# Designing a minibinder against a Pasteurellaceae DUF1870 protein

The site on this DUF1870 family protein from Pasteurellaceae posed a mixed chemical problem. Aromatic and aliphatic side chains lay among acidic groups and exposed backbone, so a binder had to cover greasy surface without stranding polar atoms away from water.

Target sequence: MTGLELKLARELLGLSQYEAAEHIGKVHQRSWAFWEAGRTPVKADVAEFMRKLIHHRHEVIKQFSNSKAAGDSQKVVIVYYNTPEHCQSFLDWKFSQSLARTLAIDFGAVLVDFDKKSFDEFCKGFNLKDTPATRSEWAVYQNSAKENG

Starting minibinder, 94 residues: MSEEERILKRVRRGLEKRGMDEEDIEVLMEIAKKYLKKVGKKASDKEQRELLEKEARKVLKERGIEKTEKQIDEIAFQLQYLSRDNFNDRVLAR

Here is the predicted structure of the unmutated complex.
């Protein structure tokens, strides 16, 4: 992985050099900046982690694109997180925003802002636990309620 | 495996994945089964929802379970959602 490839991947995820250095590189921002500039080689573990993260993002987008190409007219609704508070980590938050941005803007997915109070009420009413599946279902439910009035 | 059996397996797994207890799952599975026997392949979203609500009322009454109209609508929504092959569940929900 070249410094330019690292820079483009970081920007695609919506991370500053400071944020990427802290949450991916576990290094001072200066070290990260040197990698991107080509002054020092990108650490192998950092390069591998970044490649895996970008690959995962690509695979989700590819599956979405394949679903639309097959004529699936189902509306895809995605939870959008405005803060990291209800995400598992800062990096998970940024990754989720980066993915949501592409799916909404480029592929027409609908975004629903996460609302903890509304989500907790949904879980109680449906007798469900907080899981990624429950959050996705909640988003679809919120979107259908808006469309129906 | 038939399409109906595949859908029912998906619904049960979806309910388990969301942490619903077994007693509630059995009620919802009975509703789903009766719905799938009756739903037409070309049924609209509205027709699907109305049939689910109707079957839900029947099963709940037979079992002596009281639910509000809002709760019946919620059951119908959940079963309609889980009976479909959703991108969210397939790709986004681990």
């Amino acid at each position: 992985m070249t410094g330019l490839e690292l820079k483009l991947a970081r920007e695609l995820l919506g991370l500053s050099q400071y944020e990427a250095a802290e949450h991916i590189g576990k290094v001072h921002q200066r070290s990260w900046a040197f990698w991107e500039a080509g002054r020092t080689p990108v650490k192998a573990d950092v390069a591998e982690f970044m490649r895996k993260l970008i690959h995962h993002r690509h695979e989700v987008i590819k599956q979405f694109s394949n679903s639309k190409a097959a004529g699936d007219s189902q509306k895809v609704v995605i939870v959008y997180y405005n803060t990291p508070e209800h995400c598992q980590s800062f990096l998970d938050w940024k990754f989720s925003q980066s993915l949501a941005r592409t799916l909404a803007i480029d592929f027409g997915a609908v975004l629903v802002d996460f609302d903890k109070k509304s989500f907790d009420e949904f879980c109680k009413g449906f007798n469900l636990k907080d899981t990624p599946a429950t959050r996705s279902e909640w988003a679809v439910y919120q979107n259908s309620a808006k469309e129906n009035g | 495996m038939s399409e109906e059996e595949r859908i029912l397996k998906r619904v049960r797994r979806g309910l388990e994945k969301r942490g619903m207890d077994e007693e509630d799952i059995e009620v919802l599975m009975e509703i789903a089964k009766k719905y799938l026997k009756k739903v037409g392949k070309k049924a609209s979203d509205k027709e699907q929802r109305e049939l689910l609500e109707k079957e839900a009322r029947k099963v709940l009454k037979e079992r002596g379970i009281e639910k509000t109209e809002k709760q019946i609508d919620e059951i119908a929504f959940q079963l309609q959602y889980l009976s479909r092959d959703n991108f969210n569940d397939r790709v986004l929900a681990r």

All structures and outcomes here came from computed predictions, not measurements. Each round made replacements in the template, meaning the best design up to that point.

## Round 1: Phe77Lys and Phe87His

Binder Phe77 lay against target Phe126, Val140 and Tyr141, and binder Phe87 against target Gln63, Phe64 and Val76. Compared with the template, the binder carrying both replacements showed a large loss of predicted affinity. No reliable pose emerged. Polar groups probably suited these hydrophobic surfaces poorly, though neither replacement was tested alone.

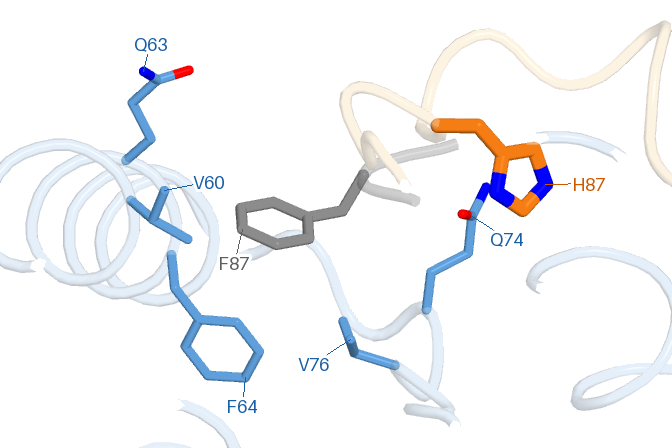
Phe87His near target Gln63, Phe64 and Val76, overlaid on the template's pose, with the old side chain gray, the new one orange and target residues blue. Here and below, any dashes link polar atoms that lie close in one sampled model; a bond that most other predictions lack is treated as absent in the text.

## Round 2: Arg18Thr and Asn88Leu

Binder Arg18 formed a salt bridge with target Glu137 and hydrogen bonds to the backbone of Lys129 and Ala133. Binder Asn88 hydrogen-bonded to the target's Val77 backbone and touched Ser136. Grafting the pair onto the template greatly loosened its predicted grip. The variant could not be placed confidently, perhaps because threonine lacked arginine's reach and charge while leucine's side chain offered no hydrogen bond.

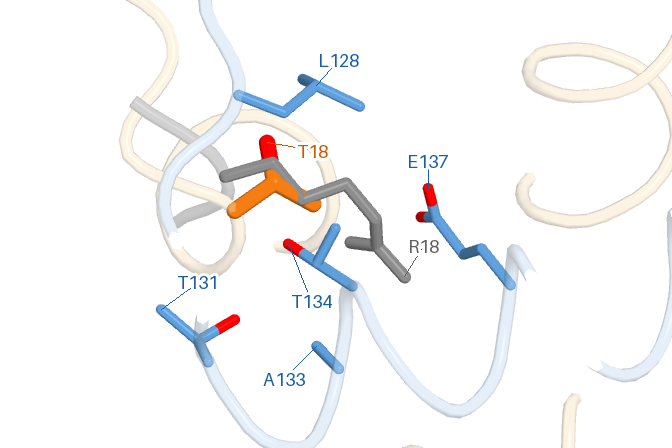
Arg18Thr beside target Leu128, Ala133 and Glu137.

## Round 3: Gln78Tyr and Asp85Gln

Binder Gln78 touched target Phe126 and hydrogen-bonded to Glu137, while binder Asp85 grazed target Gln74. Binding was modelled for this variant, and the result was a large loss relative to the template. With no dependable pose to inspect, one possibility was that the rigid tyrosine ring fitted badly between those target neighbors of position 78.

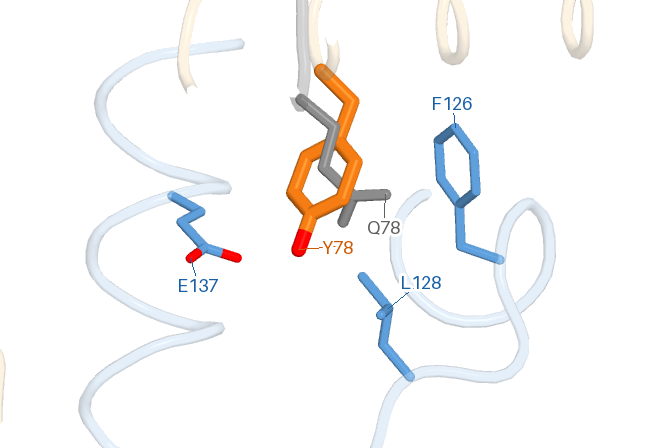
Gln78Tyr beside target Phe126, Leu128 and Glu137.

## Round 4: Asp85Tyr and Phe87Ser

Binder Asp85 sat at the rim near target Gln74, and binder Phe87 covered the target patch around Phe64 and Val76. The takeaway was that predicted binding deteriorated. Tyr85 found no lasting partner, and Ser87 only brushed target Asp72. Binder Leu92 reached target Pro132, but binder Val91 left target Val60 and Gln63. Removing the ring plausibly loosened this end of the interface.

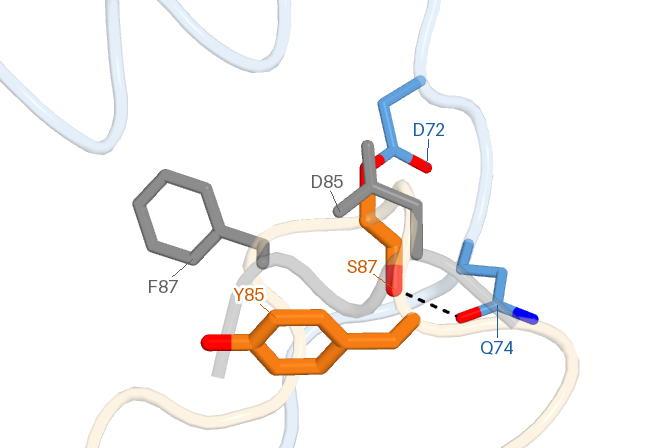
Phe87Ser and Asp85Tyr near target Asp72 and Gln74, with the template overlaid on the new pose.

## Round 5: Arg18Leu and Ala93Val

Binder Arg18 paired with target Glu137, and binder Ala93, in the terminal loop, rested on target Pro132 and Ala133. Assessed against the target, the variant showed a large loss in computed affinity. It had no trustworthy pose. Leucine could not reproduce the salt bridge, a likely cost, although valine's added bulk may also have mattered.

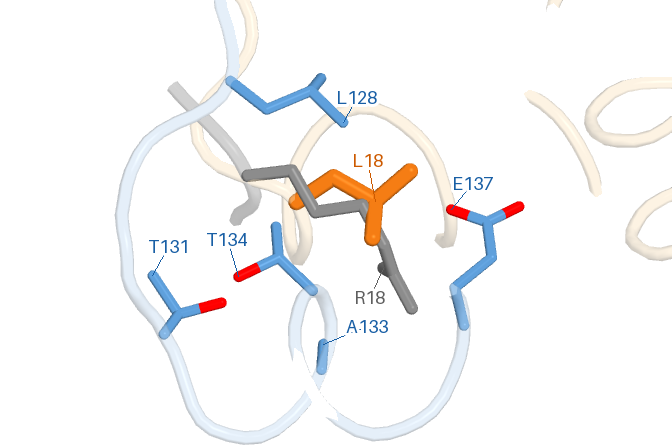
Arg18Leu beside target Leu128, Ala133 and Glu137.

## Round 6: Gln78Tyr and Asn88Leu

Binder Gln78 and Asn88 hydrogen-bonded to target Glu137 and the Val77 backbone, respectively. Relative to the template, the binder with both amides replaced was predicted to bind far more weakly. Its placement was uncertain. Both replacements had appeared in earlier losses, consistent with a need for those polar contacts, but their separate costs remained unknown.

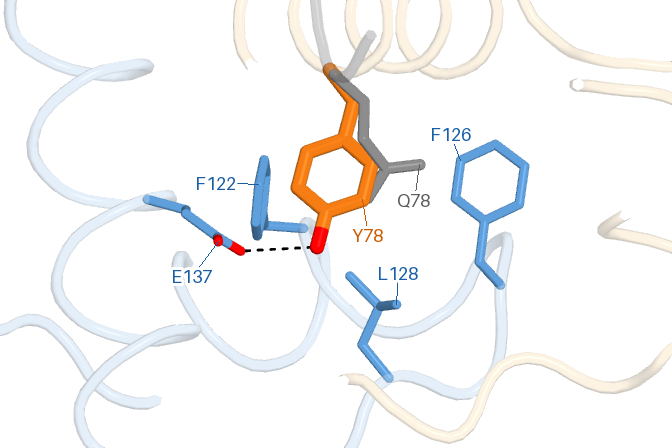
Gln78Tyr among target Phe122, Phe126, Leu128 and Glu137.

## Round 7: Gln78Arg and Arg94Lys

Binder Gln78 offered target Glu137 a neutral hydrogen bond, while the binder's terminal Arg94 had no stable contact. Grafting these replacements onto the template improved its predicted grip, and both were carried forward.

Arg78 formed a salt bridge with target Glu137, and Lys94 skimmed target Pro132. Target Phe126 lost binder Glu74 but gained binder Met20, Asp24 and Leu28, while Asp24 gave up its hydrogen bond to target Asn127. Charge pairing and repacking around the ring seemed the likeliest explanations, though the replacements were not separated.

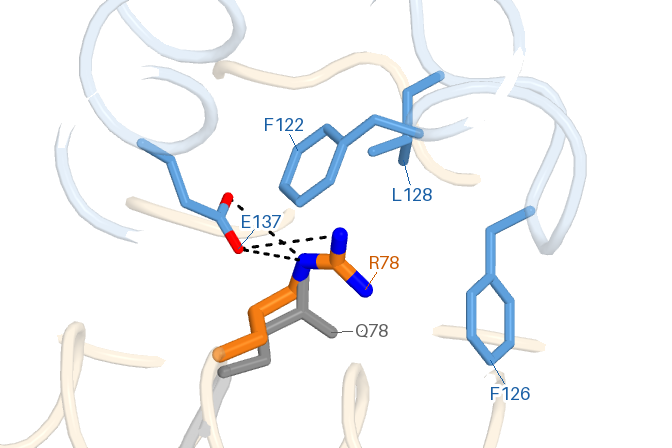
Gln78Arg among target Phe122, Phe126, Leu128 and Glu137.

## Round 8: Asn88Gln and Ala93Asp

In the new template, binder Asn88 hydrogen-bonded to target Val77 and Ser136 and touched Val140, while binder Ala93 touched target Ala133. Modelling this variant's binding gave a gain over the template, which it then replaced.

Gln88 kept the bond to the target's Val77 backbone. Asp93 lay against target Pro132 and Ala133 and took over hydrogen bonding to Ser136, and binder Phe87 also reached target Val60. A carboxylate accepting a bond from the serine hydroxyl may have secured the binder's tail.

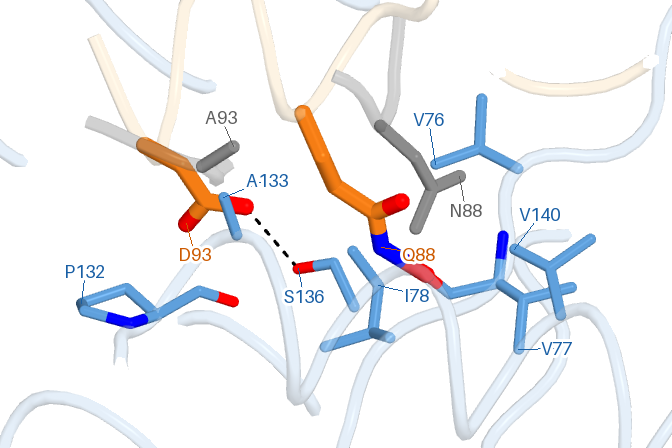
Asn88Gln and Ala93Asp near target Val77, Pro132, Ala133 and Ser136.

## Round 9: Arg78Lys and Tyr81Arg

Binder Arg78 paired with target Glu137, and binder Tyr81, a turn further along the fourth helix, lay over target Glu137 and Val140. The upshot was weaker predicted binding. Lys78 kept the salt bridge and Arg81 hydrogen-bonded to target Gln74, but binder Arg18 lost its bonds to the target's Lys129 and Ala133 backbone. Preserving the charge at position 78 apparently did not guarantee the surrounding geometry.

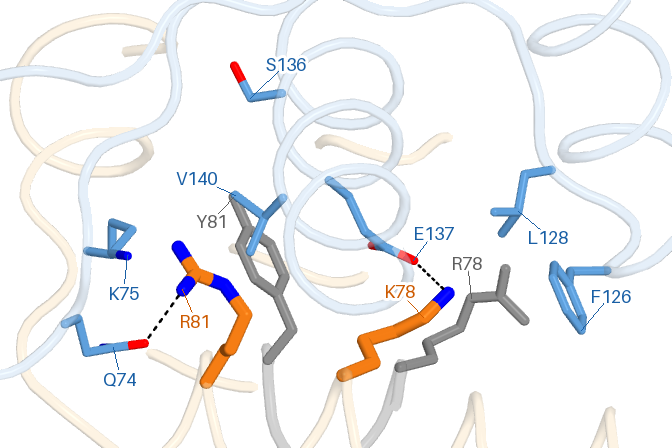
Tyr81Arg and Arg78Lys near target Gln74, Phe126, Glu137 and Val140.

## Round 10: Arg78Val and Arg90Ile

Binder Arg78 held its salt bridge to target Glu137, whereas binder Arg90 only just reached target Ser67. Set against the target, this variant showed a steep fall in predicted affinity. No convincing pose was found. Short, uncharged valine could not pair with the glutamate, which seemed a likelier cause than the peripheral change.

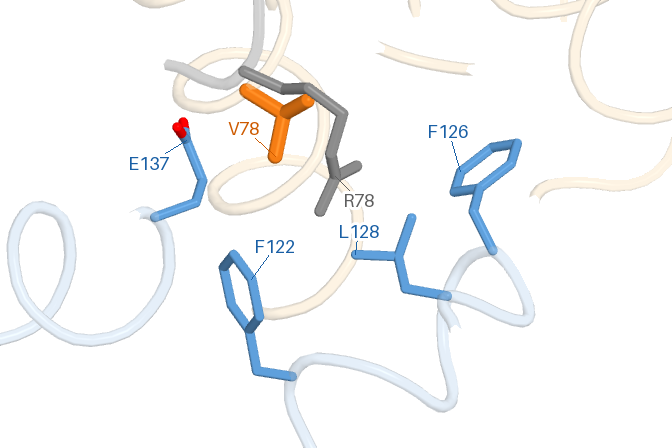
Arg78Val among target Phe122, Phe126, Leu128 and Glu137.

## Round 11: Arg18Asp and Asp93Lys

These replacements reversed the charges of binder Arg18, partner to target Glu137, and binder Asp93, partner to target Ser136. In comparison with the template, the resulting binder showed a large loss of predicted affinity. Its contacts could not be assigned reliably. Asp18 would be expected to repel the glutamate, and Lys93 could not accept the serine's hydrogen bond through its side chain.

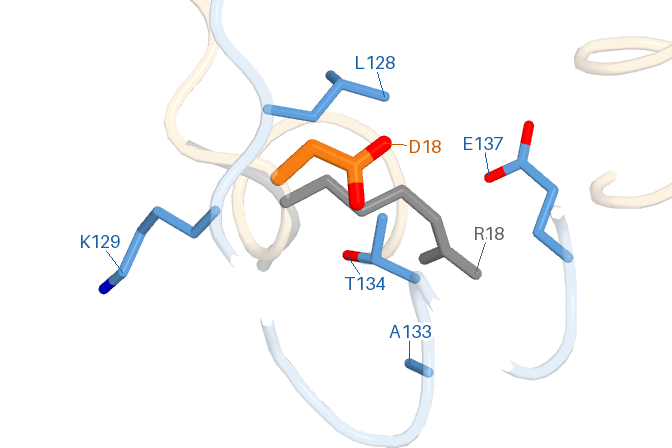
Arg18Asp near target Lys129, Ala133 and Glu137, overlaid on the template's pose.

## Round 12: Arg18Lys and Phe77Tyr

Binder Arg18 engaged both target Glu137 and the Ala133 backbone, while binder Phe77 contacted target Glu137, Val140 and Tyr141. Introducing the pair into the template loosened its modelled grip.

Lys18 retained the salt bridge but not the Ala133 hydrogen bond. Tyr77 touched target Tyr141 and Ser144, leaving Glu137 and Val140, and binder Lys70 lost its salt bridge to target Glu121. Either the loss of arginine's branched donor group or the shifted ring could have been responsible.

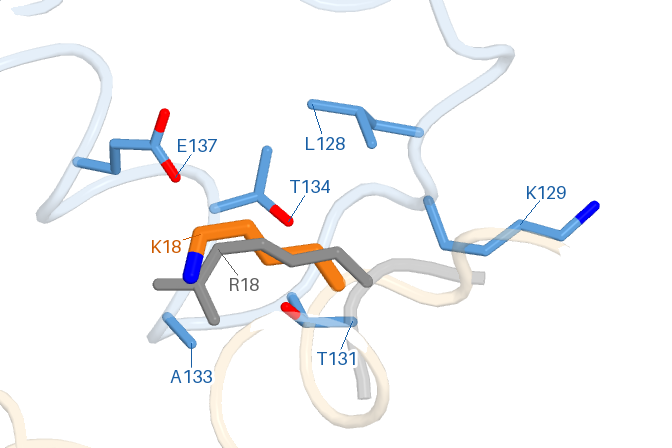
Arg18Lys beside target Lys129, Ala133, Thr134 and Glu137.

## Round 13: Phe87Met and Leu92Val

Binder Phe87 nestled among target Val60, Gln63, Phe64 and Val76, while binder Leu92 lightly touched target Val60, Ile78 and Leu99. When binding was computed for the variant, the result was a loss relative to the template.

Met87 kept target Phe64 and Val76 and added Ser67, and Val92 met target Pro132 and Ser136. However, neither Met87 nor binder Val91 covered target Val60 and Gln63, suggesting that a flexible chain filled this patch less well than a broad ring.

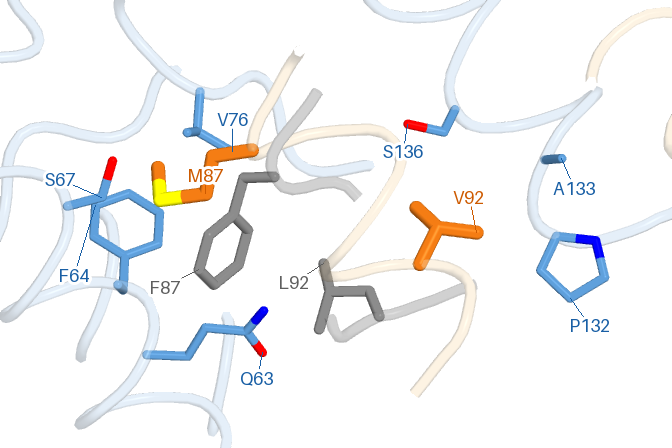
Phe87Met and Leu92Val near target Phe64, Ser67, Val76, Pro132 and Ser136.

## Round 14: Val27Thr and Tyr81Arg

Binder Val27 had no persistent target contact, and binder Tyr81 rested on target Glu137 and Val140. Evaluated against the target, the variant showed essentially no change in predicted affinity, so the template stayed.

Thr27 remained off the interface. Arg81 kept target Val140 and hydrogen-bonded to Gln74, perhaps offsetting the lost ring. This tolerance pointed to Arg78Lys, alone or in combination, as the liability in round 9.

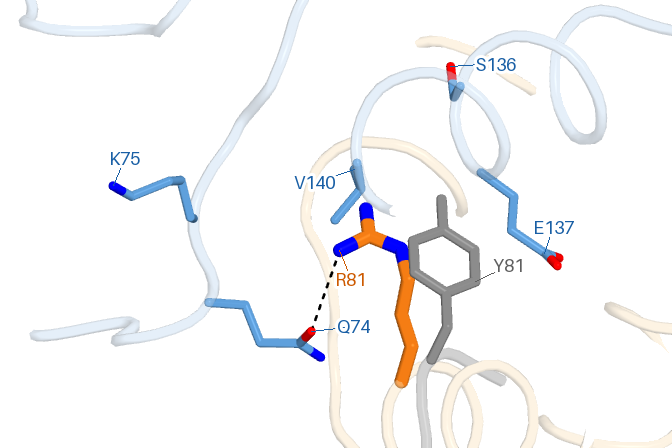
Tyr81Arg beside target Gln74, Glu137 and Val140.

## Round 15: Leu28Ile and Val91Pro

Binder Leu28 touched target Phe126, and binder Val91, in the fifth helix, touched target Val60 and Gln63. The takeaway here was a decline in predicted binding. Ile28 preserved its contact, but Pro91 had no steady partner and binder Phe87 lost target Val60. Proline, lacking a backbone amide hydrogen, probably disturbed the helix and its packing.

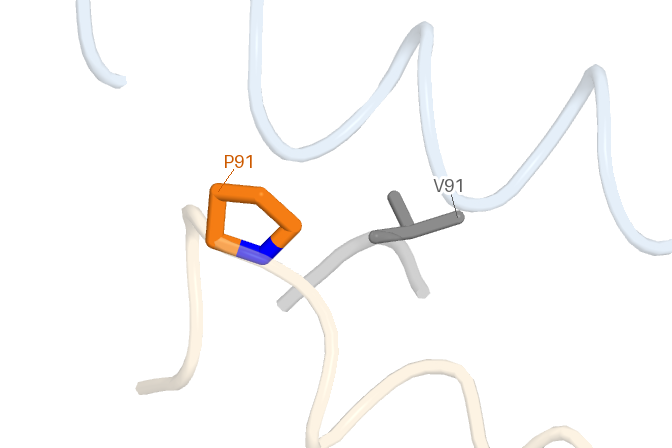
Val91Pro with the template overlaid on the new pose and no target residue near enough to draw.

## Round 16: Asp73Glu and Tyr81Phe

Binder Asp73 hydrogen-bonded to target Tyr141, and binder Tyr81 covered target Glu137 and Val140. Next to the template, the binder carrying these replacements showed lower predicted affinity. Phe81 kept the same packing partners, whereas Glu73 made no lasting contact and binder Lys70 lost target Glu121. The longer acid may have misplaced its carboxylate, though a role for the missing hydroxyl was not excluded.

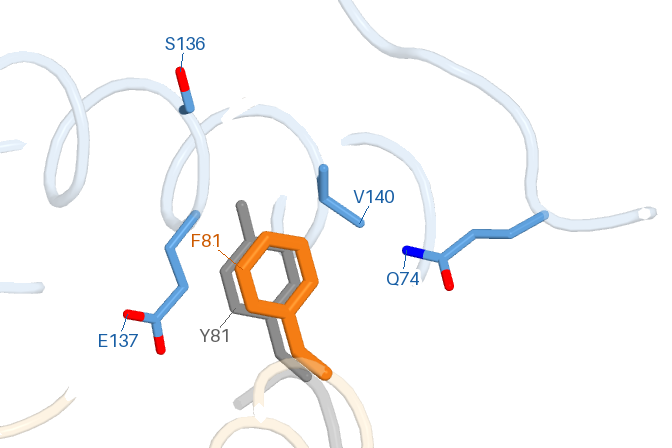
Tyr81Phe beside target Gln74, Glu137 and Val140.

## Round 17: Val27Leu and Gln88Asn

Binder Val27 lacked a regular target partner, while binder Gln88 bonded to the target's Val77 backbone and touched Ser136. Grafting both replacements onto the template left its predicted grip about the same, and neither was kept.

Leu27 made no stable contact, and Asn88 hydrogen-bonded to both target Val77 and Ser136. Either amide therefore seemed adequate, suggesting that Ala93Asp had supplied much of the gain in round 8.

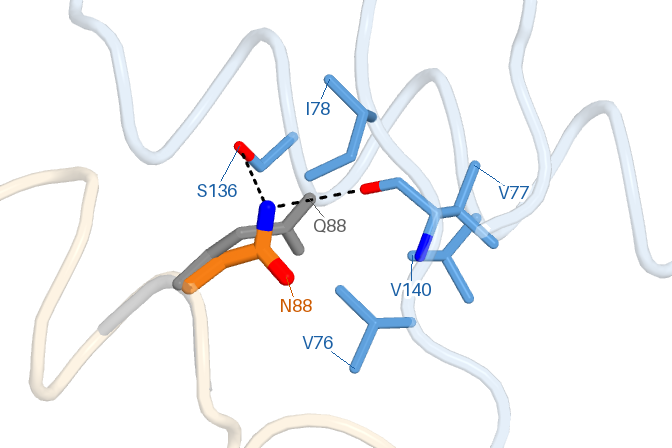
Gln88Asn beside target Val77, Ser136 and Val140.

## The resulting design and what the predictions favored

The best design came from round 8. It carried Gln78Arg, Asn88Gln, Ala93Asp and Arg94Lys, had a confidently modelled interface, and was predicted to bind far better than the start.

Final sequence: MSEEERILKRVRRGLEKRGMDEEDIEVLMEIAKKYLKKVGKKASDKEQRELLEKEARKVLKERGIEKTEKQIDEIAFRLQYLSRDNFQDRVLDK

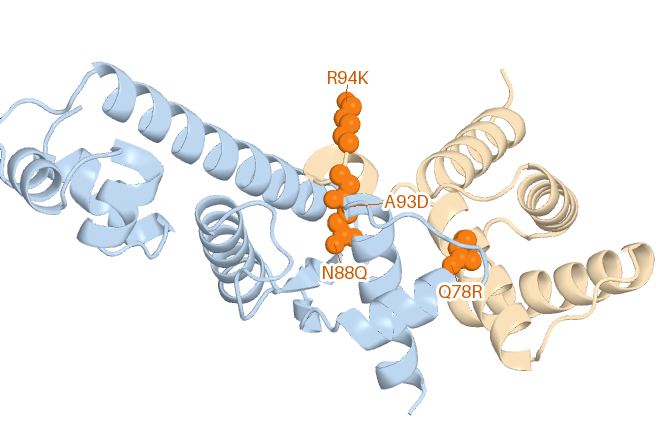
The whole final complex, with the target pale blue, the binder pale orange and side chains that differ from the start as orange spheres.

The predictions favored arginines at binder positions 18 and 78, both paired with target Glu137. They also favored hydrophobic cover around that charged center: binder Phe77 on target Val140 and Tyr141, binder Phe87 and Val91 on the target patch around Val60, and binder Met20, Leu28 and Ile75 around target Phe126.

The preferred polar contacts were an amide at binder position 88 for the target's Val77 backbone, and aspartates at binder positions 73 and 93 for target Tyr141 and Ser136, respectively. Binder position 81 accepted tyrosine or arginine, and position 27 tolerated threonine or leucine.

Because replacements came in pairs, individual preferences remained inferences. With that caution, the predictions argued against removing either central arginine, even for lysine, placing tyrosine at binder position 78, giving up the phenylalanines at 77 and 87, making 88 nonpolar, or putting proline at 91.